# Reading replacements in a nanobody against an SRCR domain

The starting design is a 117-residue nanobody that sits against an acidic, loop-rich patch of an SRCR domain-containing protein from Gnathostomata. All structures and binding outcomes here are computer predictions, not measurements.

Target: MPSAMPSPCSAPCILAALLFLWAQAQAQNEPAKIQLRLAGSKRKHNEGRVEVYYNGEWGTVCDDDFSIYAATVVCRELGYVEAVSWSPSAKFGQGEGRIWLDNVHCTGREVTLAECSSNGFGVSDCKHSEDVGVVCSTRRIPGFRFVGALANNVEVNHCHYSASPSKPSRS

Starting nanobody: QVQLQESGGGLVQPGGSLRLSCAASGSISIIYKMGWYRQAPGKQREPVAISWDDGSTEYAEPVKGRFTISRDNAQNKVYLQMNSLKPEDTAVYYCWLRDIGIYVKSWGQGTQVTVSS

Folding the sequences together gives this model.
């Protein structure tokens, strides 16, 4: 049995190990990573068709069972304080590709749309004529950074602000 | 409120056929889409067949060529003809619809289909 005395820096090493284990546990509990954007033609920047980046592809969200609570989650994830309204029936134009989410049910307190219940990613009974859109408040959540016209970062309408408590801000 | 009632489920041998029926009643204006979901034990509910108001249809890949959806708009009914049934088709089959102006789906109680020898 080794009988080495603890070194003077044993407490900092133990703390670092505990912080590392805590961080690993937090990462395992994180929801699926998605990105959101608002799309469509003839629209303000705070409104549009909801599009979701998942599994390497942009896709849409169906209007079946959609609600103001789901719109609120979308708008907050995009850095707006709240949703004003939502629009069914591809009011902001039909998207293309996958329909990633259908029958979305949110409480309105989720930090990402990925936490809301649904049929599962890619499971849908919809056409793009049912693509949902939202109208977000123009008020922004304090601390969110939108990369506007002065920056070339393509992630301007995406933020995992509250899902990564120690993640450095990147635009 | 819309009420949906399925019928036609039951026990059938592999290779057999069943015809499911679903009758809709209540305050219905125009049915935008209707169809069938199924849920096997321990699995998530999944779409099976869909019929839209423009006459178009879609089927889940495992049932293409074996199942046929049809609808009677005058009677607010939808049917699912299930041919060449397999044990994997064993599930509770749920009828559903969406009215054109209402974005919340209406669901039936479900009817059991069991395919076994």
């Amino acid at each position: 049995m080794p009988s080495a005395m603890p070194s003077p820096c044993s407490a900092p090493c133990i703390l670092a190990a505990l912080l590392f284990l805590w961080a690993q546990a937090q990462a395992q509990n994180e929801p699926a990573k998605i990105q959101l954007r608002l799309a469509g033609s003839k629209r303000k920047h705070n409104e549009g068709r909801v599009e979701v980046y998942y599994n390497g592809e942009w896709g849409t969200v169906c209007d079946d069972d959609f609600s103001i609570y789901a719109a609120t989650v979308v708008c907050r994830e995009l850095g707006y304080v709240e949703a004003v309204s939502w629009s069914p029936s591809a009011k902001f134009g039909q998207g293309e590709g996958r329909i990633w989410l259908d029958n979305v049910h949110c409480t309105g307190r989720e930090v990402t749309l990925a936490e809301c219940s649904s049929n599962g990613f890619g499971v849908s009974d919809c056409k793009h004529s049912e693509d949902v859109g939202v109208v977000c408040s123009t008020r922004r959540i304090p601390g969110f950074r939108f990369v506007g016209a002065l920056a070339n970062n393509v992630e301007v309408n995406h933020c995992h602000y509250s899902a990564s408590p120690s993640k450095p801000s990147r635009s | 409120q819309v009420q949906l009632q399925e019928s036609g489920g039951g026990l059938v041998q592999p290779g057999g056929s069943l015809r499911l029926s679903c009758a809709a009643s209540g305050s219905i204006s125009i049915i935008y889409k209707m169809g069938w979901y199924r849920q096997a034990p321990g699995k998530q509910r999944e779409p099976v067949a869909i019929s839209w108001d423009d006459g178009s249809t879609e089927y889940a890949e495992p049932v293409k060529g074996r199942f046929t959806i049809s609808r009677d708009n005058a009677q607010n009914k939808v049917y699912l003809q299930m041919n060449s049934l397999k044990p994997e088709d064993t599930a509770v089959y749920y009828c559903w619809l969406r009215d054109i102006g209402i974005y919340v789906k209406s669901w039936g109680q479900g009817t059991q289909v069991t395919v076994s020898s």

Numbering runs sequentially along each chain, with no antibody scheme. The binder's Lys33, Arg98 and Lys105 form salt bridges within a cluster of target carboxylates: Asp63, Asp64, Asp102, Asp125 and Glu130. Binder loop CDR2 meets target Lys127, while Tyr103 in CDR3 lies against target Trp86 and Pro88.

Each variant is built on the running best and compared with it. Replacements, always in the binder, carry forward only when the variant takes over that role.

## Trp96Arg, Arg98Tyr, Tyr103Thr and Lys105Ile

Problem: What happens when CDR3 gains one positive charge, loses two and shrinks its tyrosine?

Solution: Predicted affinity falls sharply, and the variant has no reliable placement. Binder Arg98 and Lys105 supplied salt bridges that neutral side chains cannot make, and Trp96 rested against target Asp125. Lost charge pairing is a likely contributor.

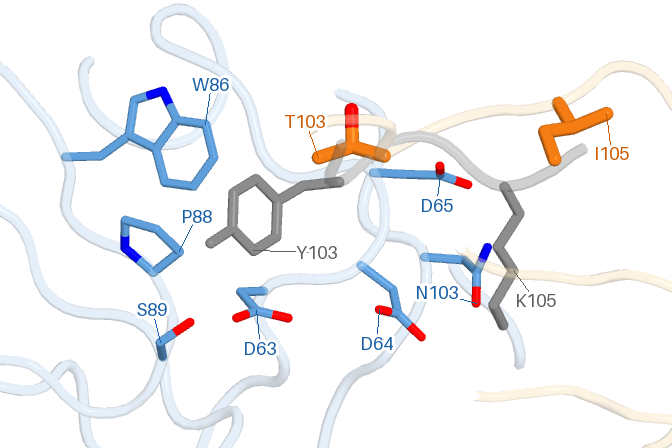
Tyr103Thr and Lys105Ile, overlaid on the earlier pose near target Asp64 and Trp86, with old side chains gray, new ones orange and target residues blue. The close-ups each come from a single predicted structure, whose polar contacts are dashed; the text counts only contacts that most of the models share.

## Tyr103Glu and Val104Tyr

Problem: Can CDR3 take an acid at 103 and a ring next door?

Solution: The modelled interaction gets much weaker, with no dependable pose. Tyr103 lay against target Asp63, Trp86 and Pro88; glutamate loses that broad surface and may repel the nearby acids. Val104 only grazed target Asp65, so the new ring's role is unclear.

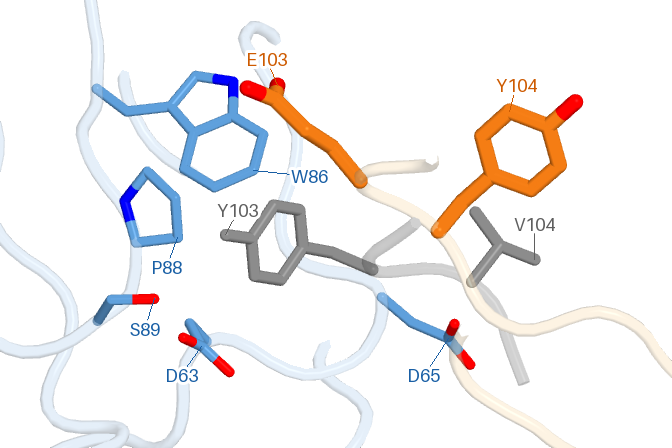
Tyr103Glu and Val104Tyr near target Asp65, Trp86 and Pro88.

## Arg98Leu and Tyr103Ile

Problem: Do aliphatic side chains suit these CDR3 positions?

Solution: The predicted loss is large, and docking becomes uncertain. Leucine cannot reproduce Arg98's salt bridges to target Asp63, Asp64 and Glu130. Isoleucine lacks the hydroxyl Tyr103 offered target Ser89. Either replacement could be responsible.

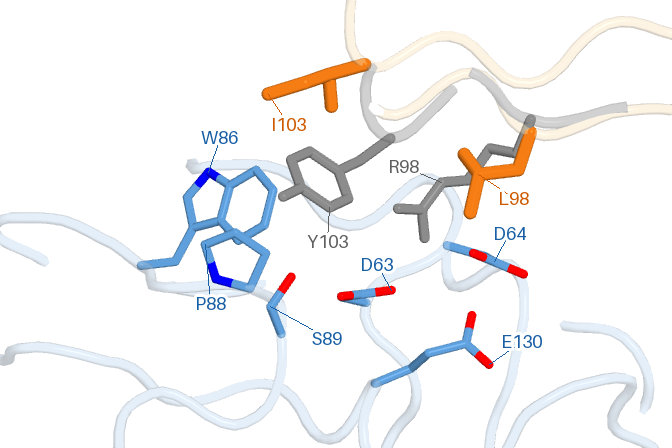
Arg98Leu and Tyr103Ile, overlaid on the earlier pose near target Asp63, Trp86 and Glu130.

## Ile50Phe, Ser56Ile, Arg98Tyr and Lys105Gln

Problem: How does a bulkier CDR2 fare alongside neutral polar residues in CDR3?

Solution: Predicted affinity drops steeply, leaving no trustworthy pose. Tyrosine and glutamine can hydrogen-bond but cannot balance the target's negative charge. Isoleucine also forfeits Ser56's hydrogen bond to target Lys127, and Phe50 might crowd target Asp125.

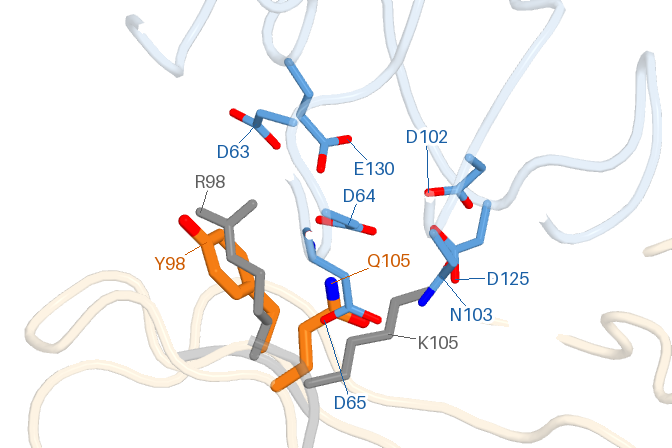
Arg98Tyr and Lys105Gln, overlaid on the earlier pose near target Asp64, Asp102 and Glu130.

## Ile50Gly and Trp52Phe

Problem: What follows from shrinking two CDR2 side chains?

Solution: A large predicted loss follows, without a settled binding mode. Ile50 touched target Asp125, and Trp52 covered target Cys126 and Lys127. Glycine may leave a gap and loosen the backbone, though its effect is not isolated.

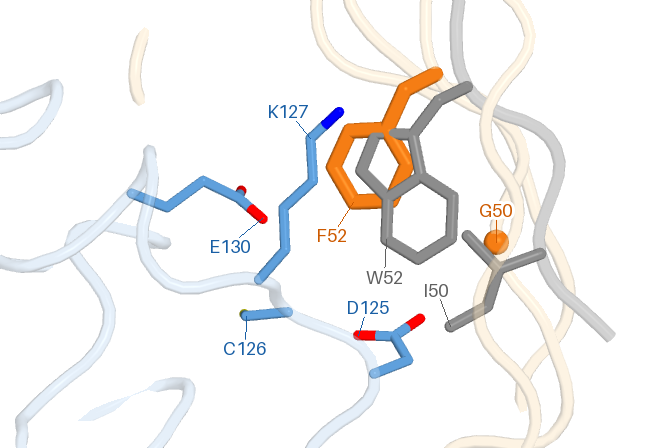
Ile50Gly and Trp52Phe near target Asp125, Cys126 and Lys127.

## Tyr32Glu and Tyr103Lys

Problem: Can charged residues stand in for tyrosines in CDR1 and CDR3?

Solution: The modelled interaction weakens greatly, and the pose is unresolved. Tyr32 leaned on target Glu130, which another glutamate could repel. Lysine at 103 suits the acidic neighborhood but offers no ring to target Trp86.

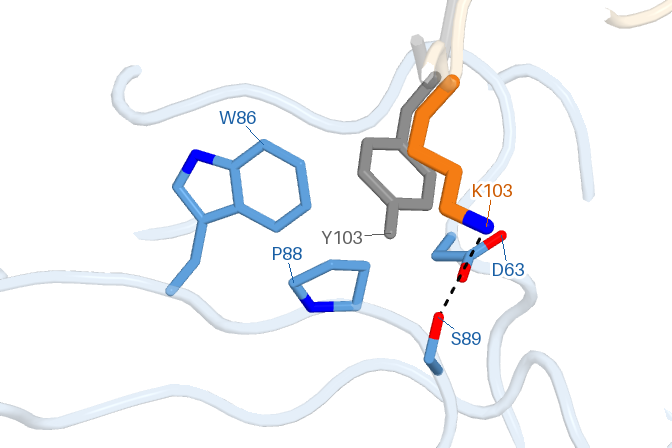
Tyr103Lys near target Asp63, Trp86 and Pro88.

## Tyr32Phe, Trp52Phe, Thr57Ile and Ile100Val

Problem: What do two trimmed aromatics and two swaps between branched residues do across the CDRs?

Solution: Predicted affinity rises, and this variant becomes the running best. Phe32 still meets target Glu130, while Phe52 keeps target Lys127 but lets go of Cys126. Positions 57 and 100 make no lasting contact before or after. These contacts do not explain the gain, but tolerance of Phe52 here suggests Ile50Gly drove the earlier loss.

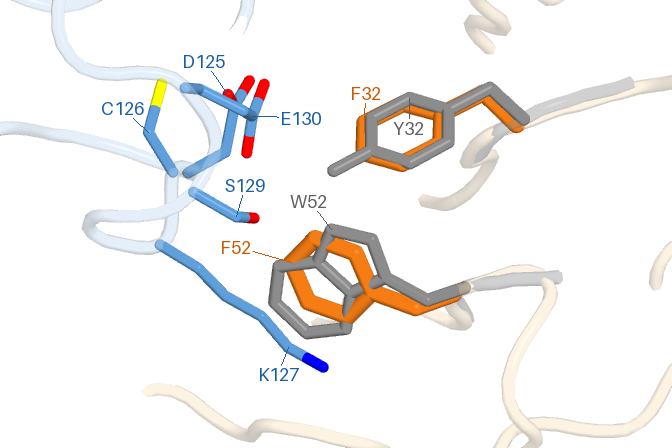
Tyr32Phe and Trp52Phe near target Lys127 and Glu130.

## Phe52Val and Val104Leu

Problem: How does a smaller residue in CDR2 combine with a longer one in CDR3?

Solution: Predicted affinity falls a long way, and no convincing pose emerges. Valine probably cannot cover target Lys127 as Phe52's flat ring did. Leu104 alters a residue that only brushed target Asp65, but it cannot be cleared.

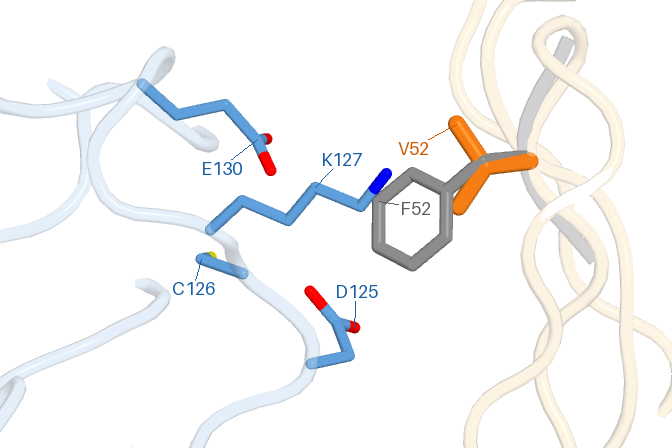
Phe52Val, overlaid on the earlier pose near target Cys126 and Lys127.

## Phe32Leu, Phe52Leu, Val104Phe and Lys105Arg

Problem: Can leucines replace rings in CDR1 and CDR2 while CDR3 grows bulkier?

Solution: The result is a heavy predicted loss with uncertain placement. The rings against target Glu130 and Lys127 are gone. Arginine keeps the charge, but its broad tip may fit poorly where Lys105 bridged target Asp64, Asp102 and Asp125.

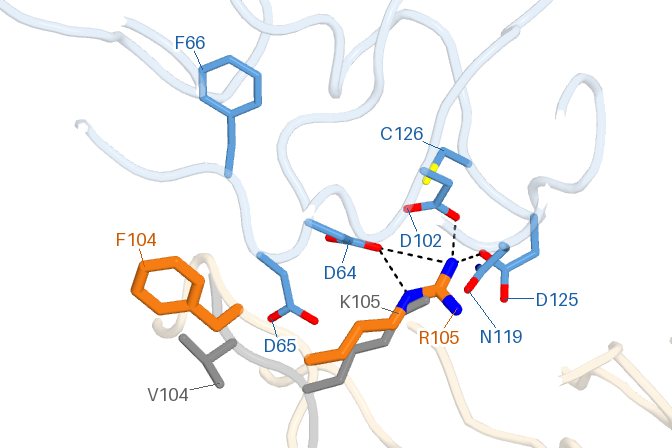
Val104Phe and Lys105Arg near target Asp64, Asp65 and Asp102.

## Glu58Lys

Problem: What does reversing one charge in CDR2 do?

Solution: The modelled interaction gets stronger, making this the running best. Glu58 only skimmed target Lys127, whereas Lys58 hydrogen-bonds to the backbone of target Cys126. This lone replacement earns the credit, plausibly through that bond and a better charge match to the acidic patch.

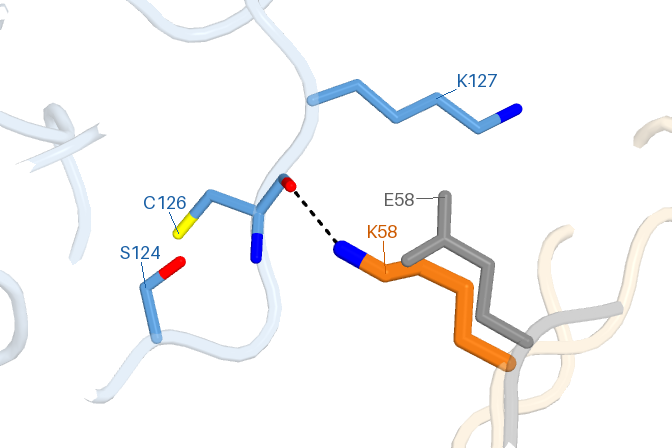
Glu58Lys near target Ser124, Cys126 and Lys127.

## Ile30Ser, Phe32Leu, Phe52Trp and Val104Pro

Problem: What if tryptophan returns to CDR2, with smaller CDR1 residues and a proline in CDR3?

Solution: Predicted affinity falls markedly. Trp52 extends from target Lys127 to Asp125 and Cys126 and hydrogen-bonds to Glu130. Ser30 stays clear of the target, Leu32 still touches Glu130, and Pro104 still grazes Asp65.

Elsewhere, binder Lys58 loses its hydrogen bond, and Tyr103 parts from target Asp63 and Ser89. Proline's rigid backbone may be shifting its neighbor.

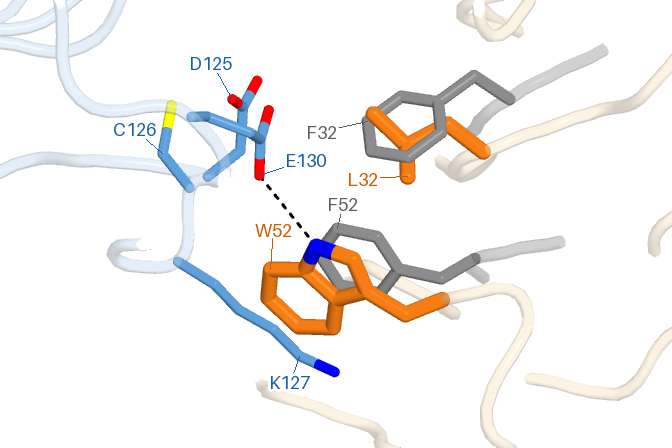
Phe32Leu and Phe52Trp near target Cys126, Lys127 and Glu130.

## Phe32Trp, Ser56Ala, Tyr103Asn and Lys105Arg

Problem: Does a larger CDR1 ring work with alanine in CDR2 and two polar swaps in CDR3?

Solution: The modelled interaction becomes far weaker, with no credible pose. Alanine cannot keep Ser56's hydrogen bond to target Lys127, and asparagine offers target Trp86 little surface. Trp32 and Arg105 may also crowd the target's acids.

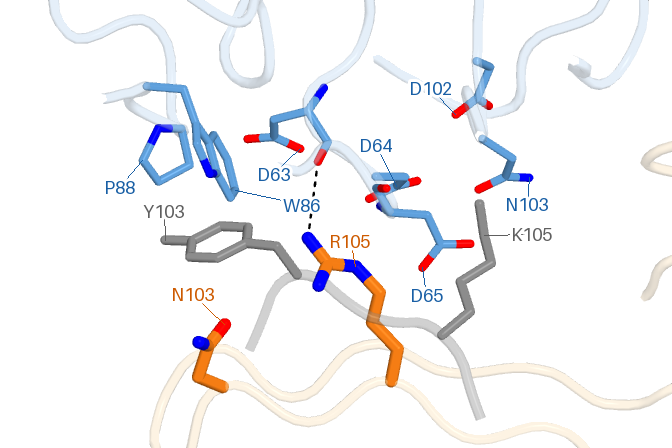
Tyr103Asn and Lys105Arg near target Asp64, Trp86 and Asp102.

## Phe52Met and Asp54Tyr

Problem: Can CDR2 trade a ring for a flexible chain, and an acid for a ring?

Solution: There is a large predicted loss, and the binding mode is undefined. Both original residues engaged target Lys127, Phe52 through its ring and Asp54 through a salt bridge. Losing both probably loosens that hold.

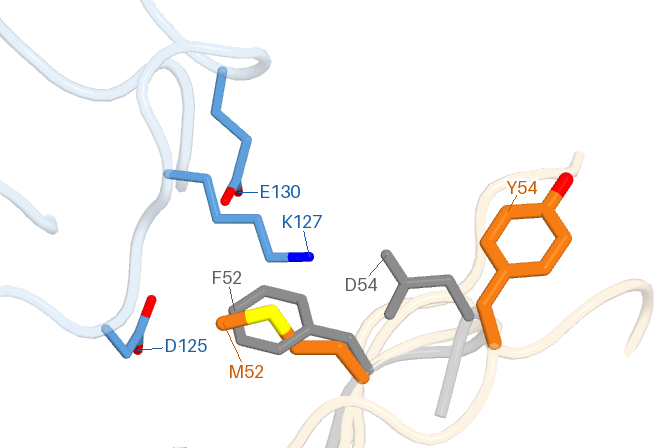
Phe52Met and Asp54Tyr, overlaid on the earlier pose near target Lys127.

## Ile30Ser and Phe52Trp

Problem: How do these CDR1 and CDR2 replacements behave as a pair?

Solution: They bring a predicted gain and become part of the running best. Where Phe52 met only target Lys127, Trp52 also covers Asp125 and Cys126 and hydrogen-bonds to Glu130. That makes it the likelier contributor, since position 30 has no steady contact either way. The comparison also traces the earlier loss with this pair to Phe32Leu, Val104Pro or both.

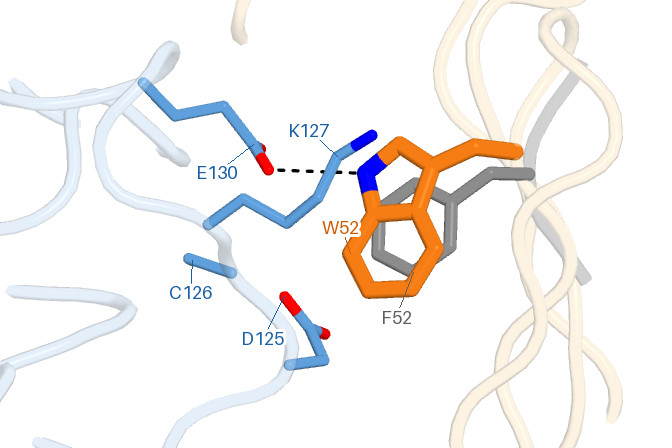
Phe52Trp near target Asp125, Cys126, Lys127 and Glu130.

## Val104Asn and Lys105Thr

Problem: Do two small polar residues suit the end of CDR3?

Solution: Predicted affinity falls substantially. Asn104, like valine, only brushes target Asp65. Thr105 touches target Asp64 and hydrogen-bonds to Asp65, but lysine's salt bridges and its bond to target Asn103 disappear, the probable cause. Binder Lys33 also loses its packing against target Glu130, and Ser56 its bond to Lys127.

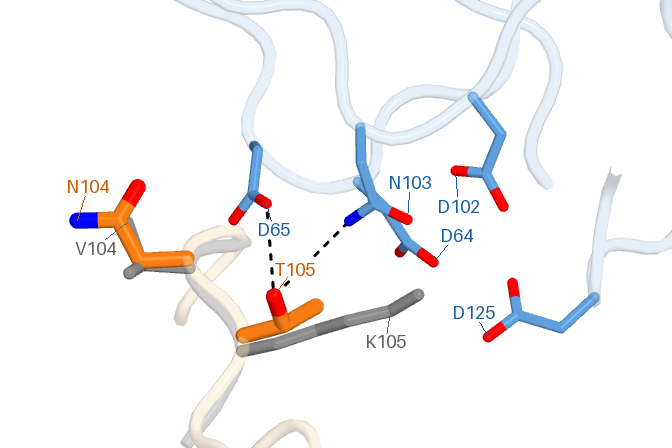
Val104Asn and Lys105Thr near target Asp64, Asp65, Asp102 and Asp125.

## What this target wants

The overall best carries Ile30Ser, Tyr32Phe, Thr57Ile, Glu58Lys and Ile100Val, with Trp52 restored. Its predicted binding is far stronger than the start's, although the modelled interface is only moderately confident. The hydrogen bonds from Lys58 to target Cys126 and from Tyr103 to target Ser89 are absent from this model, so neither seems essential.

Final nanobody: QVQLQESGGGLVQPGGSLRLSCAASGSISSIFKMGWYRQAPGKQREPVAISWDDGSIKYAEPVKGRFTISRDNAQNKVYLQMNSLKPEDTAVYYCWLRDVGIYVKSWGQGTQVTVSS

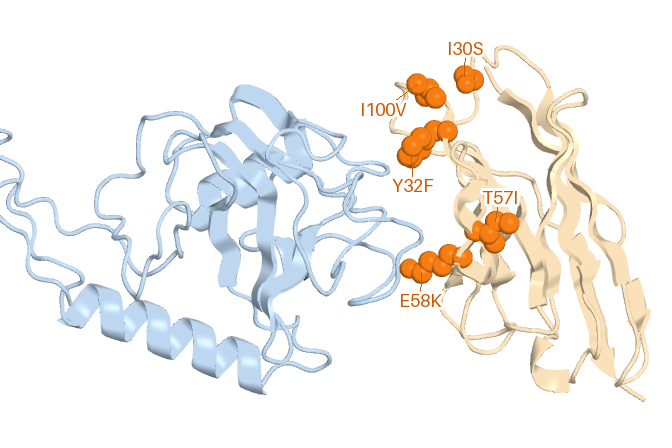
The final complex, with the target pale blue, the binder pale orange and side chains that differ from the start as orange spheres.

The predictions favor positive binder residues facing the target's acids: Lys33 (never varied), Arg98 and Lys105, with lysine also preferred to glutamate at 58. They favor rings at 32, 52 and 103, against target Glu130, Lys127 and Trp86 respectively. Binder Asp54 and Ser56 supply polar partners for target Lys127, while Ile50, Trp96 and framework Tyr37 surround target Asp125.

They disfavor neutralizing 98 or 105, removing those rings or placing acids near the target's carboxylates. Every variant altering Tyr103, Val104 or Lys105 also shows a large predicted loss. Those replacements always came with others, so they argue for preserving this stretch of CDR3 without proving each residue indispensable.